# Designing a minibinder against a Bacteroides amidohydrolase-related protein

A tryptophan sits on a helix of our target, heading a hydrophobic patch near an exposed strand. The target is an amidohydrolase-related domain-containing protein from unclassified Bacteroides.

Target sequence: MKMKIRILWVITLLSFCLINCTRESGHDLTDYVKTIKKVDIHTHVGSDAAWFRDVLDSINLKVCTICTGGTDPERMYKSIDTSKQLLNNYPRYFAWVTTFDLTGRDDPGWTENVINQLREDFSNGAVGVKVWKDIGMKIKNKDGSYIQIDDPMFEPILRFIAEEDKTLIAHLGELTWEACPMM

Starting 93-residue minibinder: SRSSEKIEELLALAASVRAKSDDNEEAAFLLRILIQIIYKLVENSDLSDEERRRFEEEVERLKEESENLGIYVSSGGTRFRKDDDGEPVIVLG

Every structure and outcome here is computed, not measured. Each step mutates the current lead, the best binder so far.

That tryptophan is target W51. The binder's second helix covers its patch, the first helix lies alongside, and the second strand pairs with the backbone of target K37 and V39.

## Step 1: F29R

Q: Binder F29, in helix 2, rests against target D40, T43, V45, F52 and V63. Does F29R reduce binding?

A: Yes, predicted binding falls sharply. Arginine forms a salt bridge with target D40 in a shifted pose, which probably cannot repay the lost hydrophobic packing.

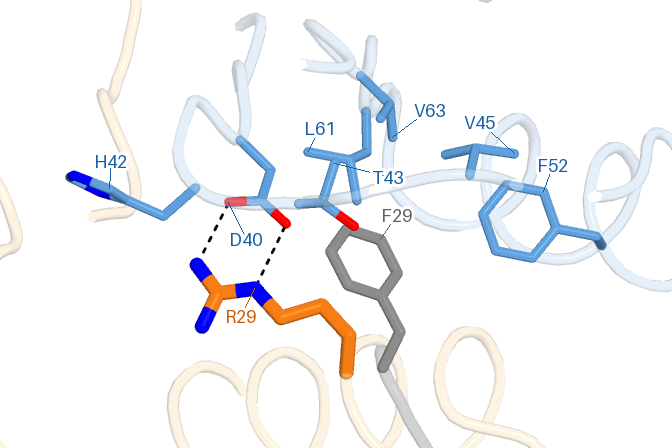
F29R near target D40 and F52, with the old side chain gray, the new one orange and target residues blue. In every panel, a dashed line is a polar contact in that particular model; the text counts only contacts that most of the models share.

## Step 2: L34T

Q: Binder L34, in helix 2, touches target I59. Is L34T expected to keep, gain or lose binding?

A: Likely to lose a great deal. The binder cannot be placed reliably; threonine may be too small and polar to partner isoleucine.

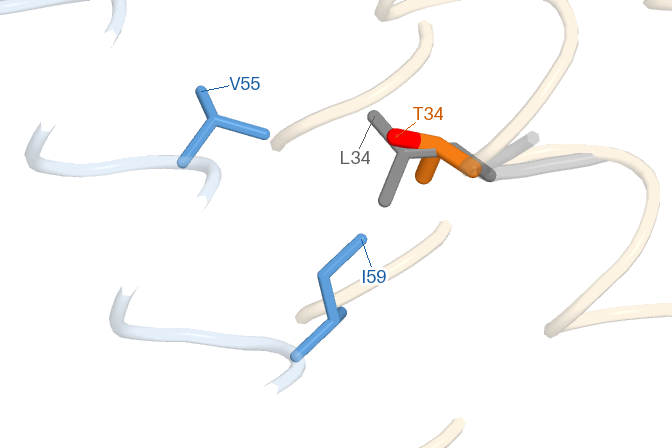
L34T overlaid on the earlier pose, near target V55 and I59.

## Step 3: S45Y

Q: Binder S45, in a loop, grazes target L29. Is S45Y enhancing, neutral or detrimental for affinity?

A: Strongly detrimental, by prediction. No dependable pose emerges. Tyrosine might crowd the target, but the contacts leave this unexplained.

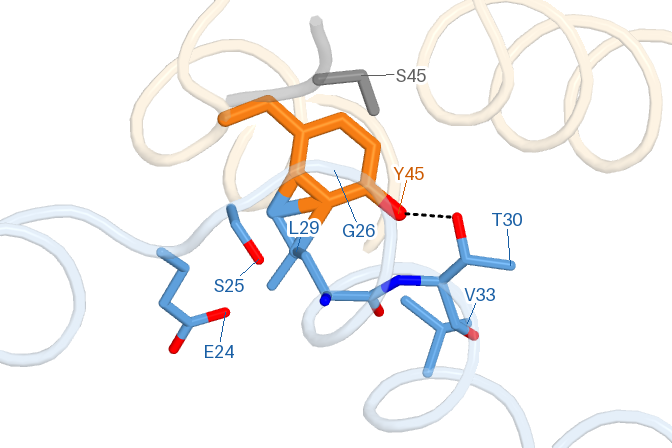
S45Y near target L29, T30 and V33.

## Step 4: R2S

Q: Binder R2, in helix 1, leans on target D28. Does R2S reduce binding?

A: No, predicted binding holds, and the current lead stays. Serine only brushes target T30 as the pose shifts, suggesting the arginine is dispensable.

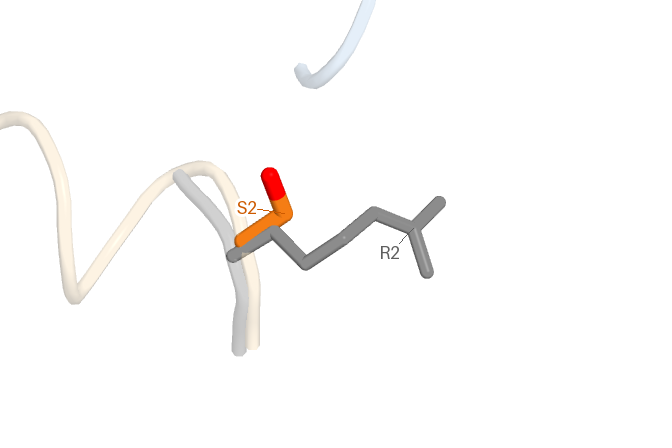
R2S with the old binder overlaid on the new pose and no target residue nearby.

## Step 5: L30N

Q: Binder L30, in helix 2, nestles among target W51, F52 and V55. Should L30N keep, gain or lose binding?

A: Likely to lose heavily. Placement becomes uncertain, presumably because a polar amide suits this oily patch poorly.

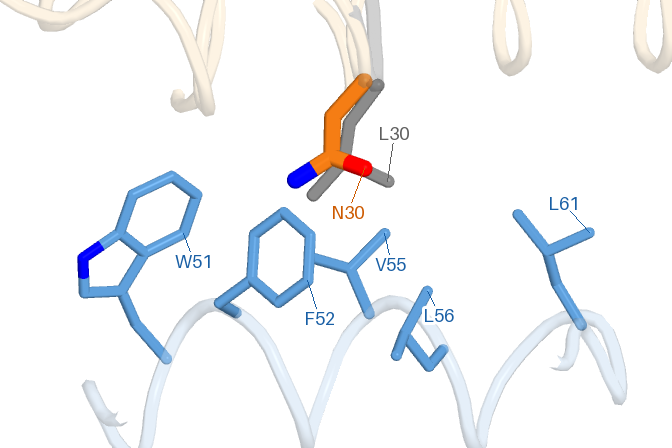
L30N overlaid on the earlier pose, near target W51, F52 and V55.

## Step 6: K6H, F29N, K82I

Q: Binder K6 (helix 1) touches target T30, binder F29 fills its hydrophobic site, and binder K82 (strand 1) skims target I5 and A179. How would you classify K6H, F29N and K82I together?

A: Strongly detrimental to predicted affinity. In a shifted pose, histidine meets target T30 and K34, asparagine hydrogen-bonds to target T43 and the H44 backbone, and isoleucine grazes target V10. Polarity at position 29 is again suspect, though not isolated.

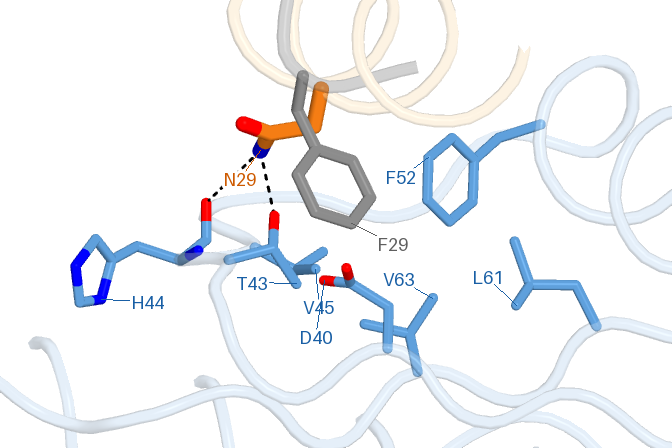
F29N near target T43, H44 and F52.

## Step 7: N24W, I37R, R81E

Q: Binder N24 (loop) brushes target W51, binder I37 (helix 2) contacts target K38 and I59, and binder R81 (strand 1) meets target W177. Do N24W, I37R and R81E reduce binding?

A: Yes, the predicted loss is large. Without a trustworthy pose, we cannot apportion blame.

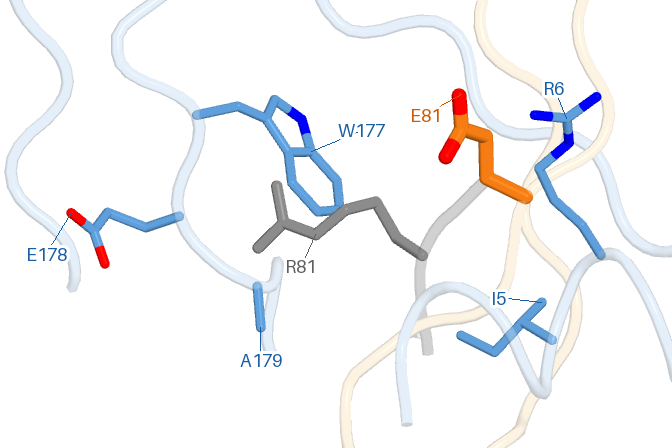
R81E overlaid on the earlier pose, near target W177 and E178.

## Step 8: E26L

Q: Binder E26, in helix 2, lies against target V45, G46, S47 and F52. Would you expect E26L to keep, gain or lose binding?

A: Likely to keep it, without displacing the current lead. Leucine contacts target S47, D48, W51 and F52, so charge seems optional here.

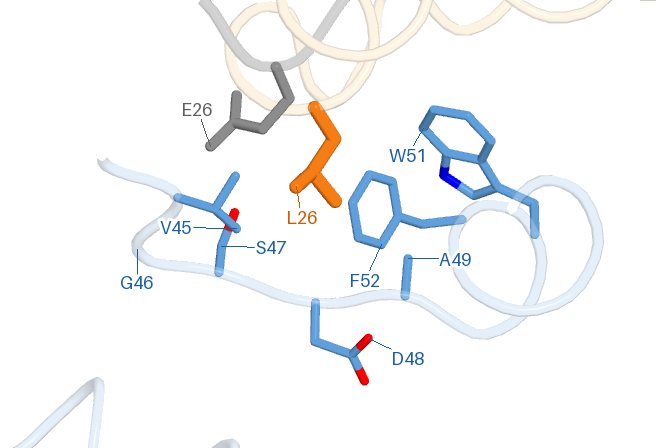
E26L near target S47, D48, W51 and F52.

## Step 9: I37L

Q: Binder I37 sits against target K38 and I59. Is I37L enhancing, neutral or detrimental?

A: Enhancing for predicted affinity, and I37L joins the current lead. Leucine keeps both partners, while binder N44 gains target L29; contacts with target G46 and W177 lapse. Moving the side chain's branch point may help the helix settle.

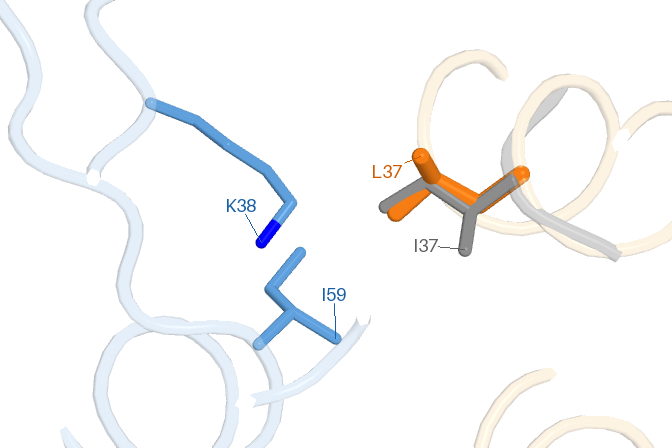
I37L near target K38 and I59, with the old binder overlaid on the new pose.

## Step 10: L13V, L37R, D83E

Q: Binder L13 (helix 1) touches target V55, binder L37 meets target K38 and I59, and binder D83 (strand 1) salt-bridges target K37. Do L13V, L37R and D83E reduce binding?

A: Yes, modelled binding drops steeply. In a different pose, valine retains target V55, arginine hydrogen-bonds to the target I59 backbone, and glutamate loses the bridge. Either that loss or charge at position 37 could be responsible.

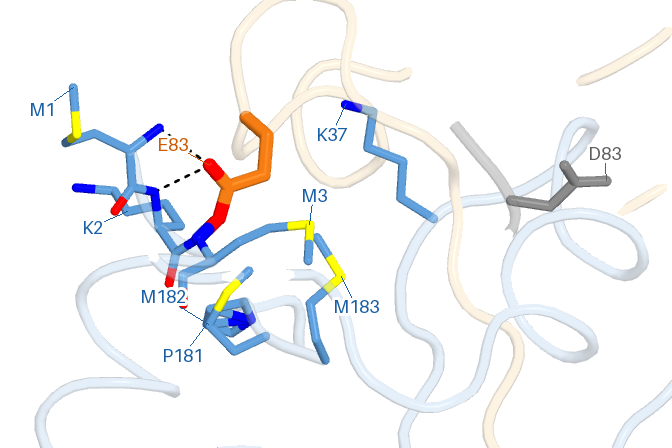
D83E near target K37 and M183, with the old binder overlaid on the new pose.

## Step 11: R79L

Q: Binder R79, in strand 1, just reaches target I41. Should R79L keep, gain or lose binding?

A: Likely to lose binding. Leucine finds no steady partner, and the binder shifts, shedding contacts with target T30, K38 and V45. The effect looks indirect.

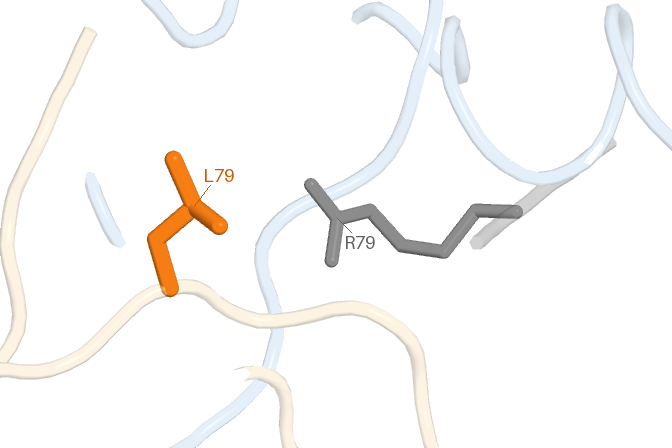
R79L with the old binder overlaid on the new pose and no target residue nearby.

## Step 12: V17A, L37Q, N44E

Q: Binder V17 (helix 1) grazes target V55, binder L37 contacts target K38 and I59, and binder N44 (helix 2) touches target L29. How would you classify V17A, L37Q and N44E together?

A: Strongly detrimental, by prediction. No reliable pose remains. Polarity at position 37 is a plausible cause, though never tested alone.

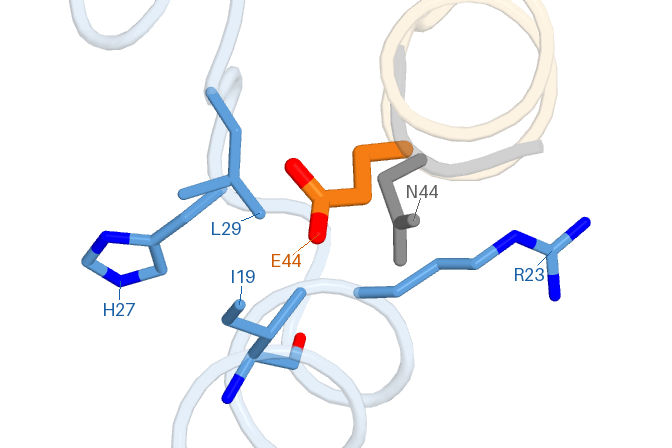
N44E overlaid on the earlier pose, near target R23 and L29.

## Step 13: K6A, S21A, F29I

Q: Binder K6 touches target T30, binder S21 (helix 1) has no steady partner, and binder F29 now contacts target D40, T43, F52 and V63. Do K6A, S21A and F29I reduce binding?

A: No, they greatly increase predicted binding, and all three enter the current lead. Binder A6 meets target V33, binder A21 stays unengaged, and binder I29 rests on target T43 and V45. As the pose shifts, binder E26 hydrogen-bonds to target G46 and S47. Similar bonds arise with arginine or asparagine at position 29, so they are insufficient alone. Isoleucine may permit them while preserving hydrophobic contact, but no mutation earns sole credit.

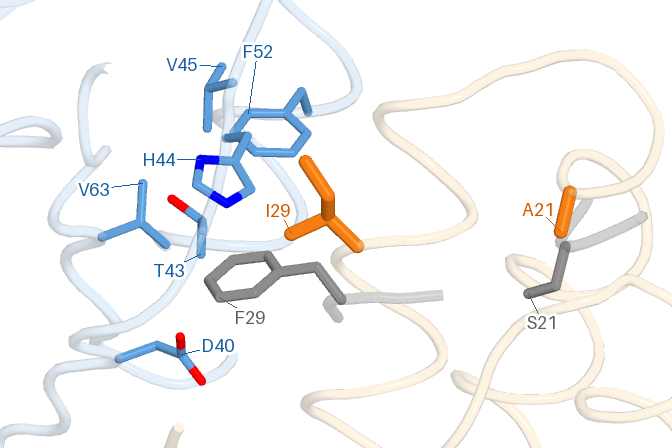
F29I and S21A, with target T43, V45 and F52.

## Step 14: E26N, L30A, G93S

Q: Binder E26 bonds to target G46 and S47, binder L30 touches target W51, F52 and V55, and the binder's terminal G93 bonds through its backbone to target D40. Should E26N, L30A and G93S keep, gain or lose binding?

A: Likely to keep it; the current lead stays. In a shifted pose, asparagine bonds to the target S47 backbone, alanine retains target F52, and serine meets target I41. Position 30 seems to tolerate shrinking better than polarity, though a new salt bridge from binder R2 to target D31 may compensate.

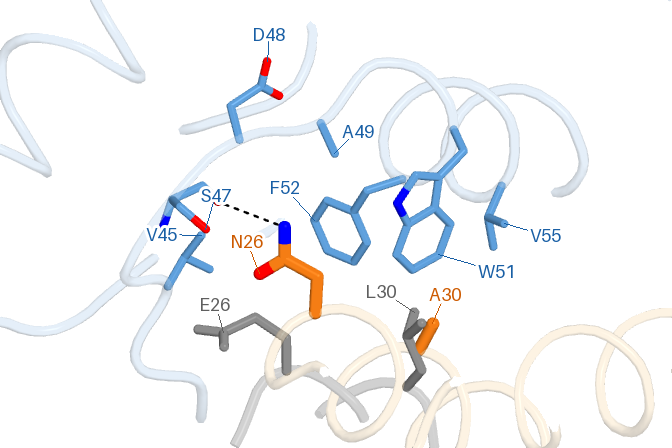
E26N and L30A near target S47, W51 and F52.

## Step 15: V17A, E26N, G93S

Q: Binder V17 skims target V55, while binder E26 and G93 make the bonds just described. Are V17A, E26N and G93S together enhancing, neutral or detrimental?

A: Neutral for predicted affinity, and not carried forward. Alanine disengages, while asparagine and serine behave as before. New contacts, including binder N24 with target W51, may offset those helix 1 loses.

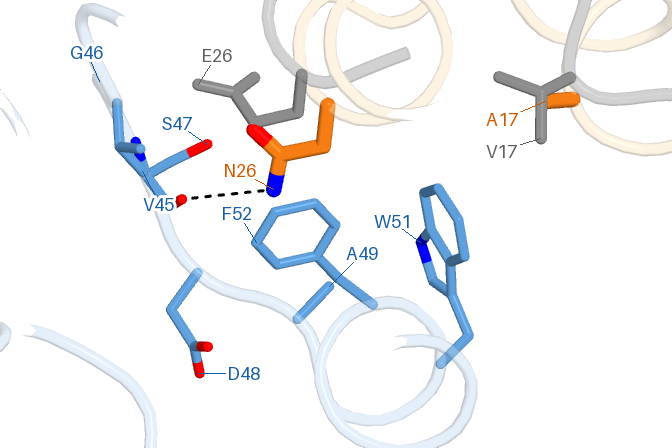
E26N and V17A, with target S47, W51 and F52.

## Step 16: L13P, E26N, L92I

Q: Binder L13 touches target V55, binder E26 holds target G46 and S47, and binder L92 (strand 2) pairs with target V39 and I41. Do L13P, E26N and L92I reduce binding?

A: No, predicted binding holds, and the current lead stays. Proline loses target V55, asparagine again bonds to target S47, and isoleucine preserves the backbone pairing. Proline usually disrupts helices; the contacts do not explain its tolerance here.

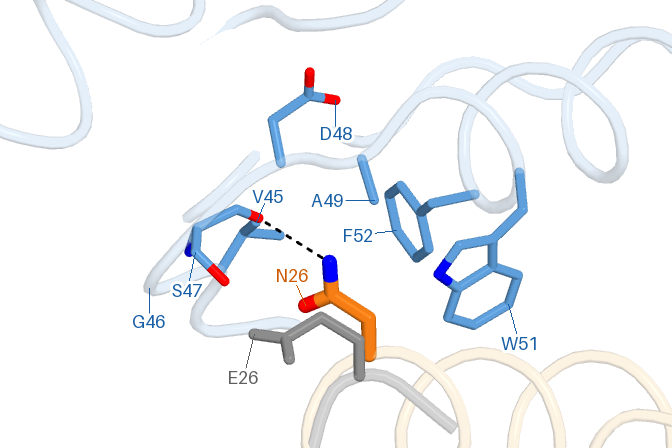
E26N near target G46, S47 and W51.

## What this target wants

The best design comes from step 13 and carries K6A, S21A, F29I and I37L. Its interface is confidently modelled, and it is predicted to bind far better than the start.

Final sequence: SRSSEAIEELLALAASVRAKADDNEEAAILLRILIQLIYKLVENSDLSDEERRRFEEEVERLKEESENLGIYVSSGGTRFRKDDDGEPVIVLG

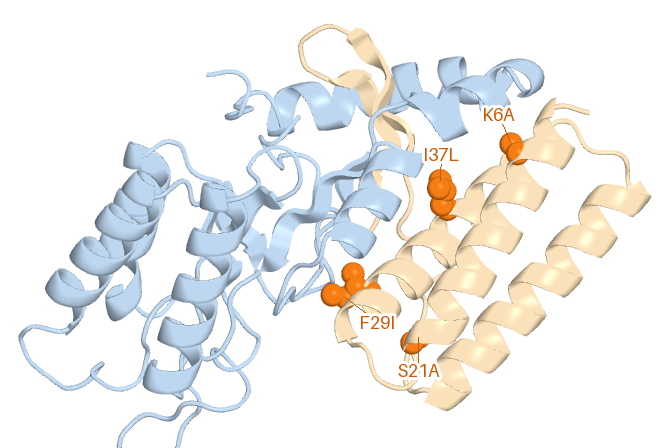
The final complex, with the target pale blue, the binder pale orange and mutated side chains as orange spheres.

The predictions favor a hydrophobic face on binder helix 2: isoleucine at 29 against target T43 and V45, a nonpolar residue at 30 beside target F52, and leucines at 34 and 37. Binder position 26 is more permissive, accepting glutamate, leucine or asparagine.

They also favor keeping binder I90 and L92 paired with the target backbone from K37 to I41, retaining binder R79, and possibly preserving the salt bridge from binder D83 to target K37. They disfavor tyrosine at binder position 45 and polar or charged side chains at 29, 30, 34 and probably 37, even where these offer a new hydrogen bond or salt bridge.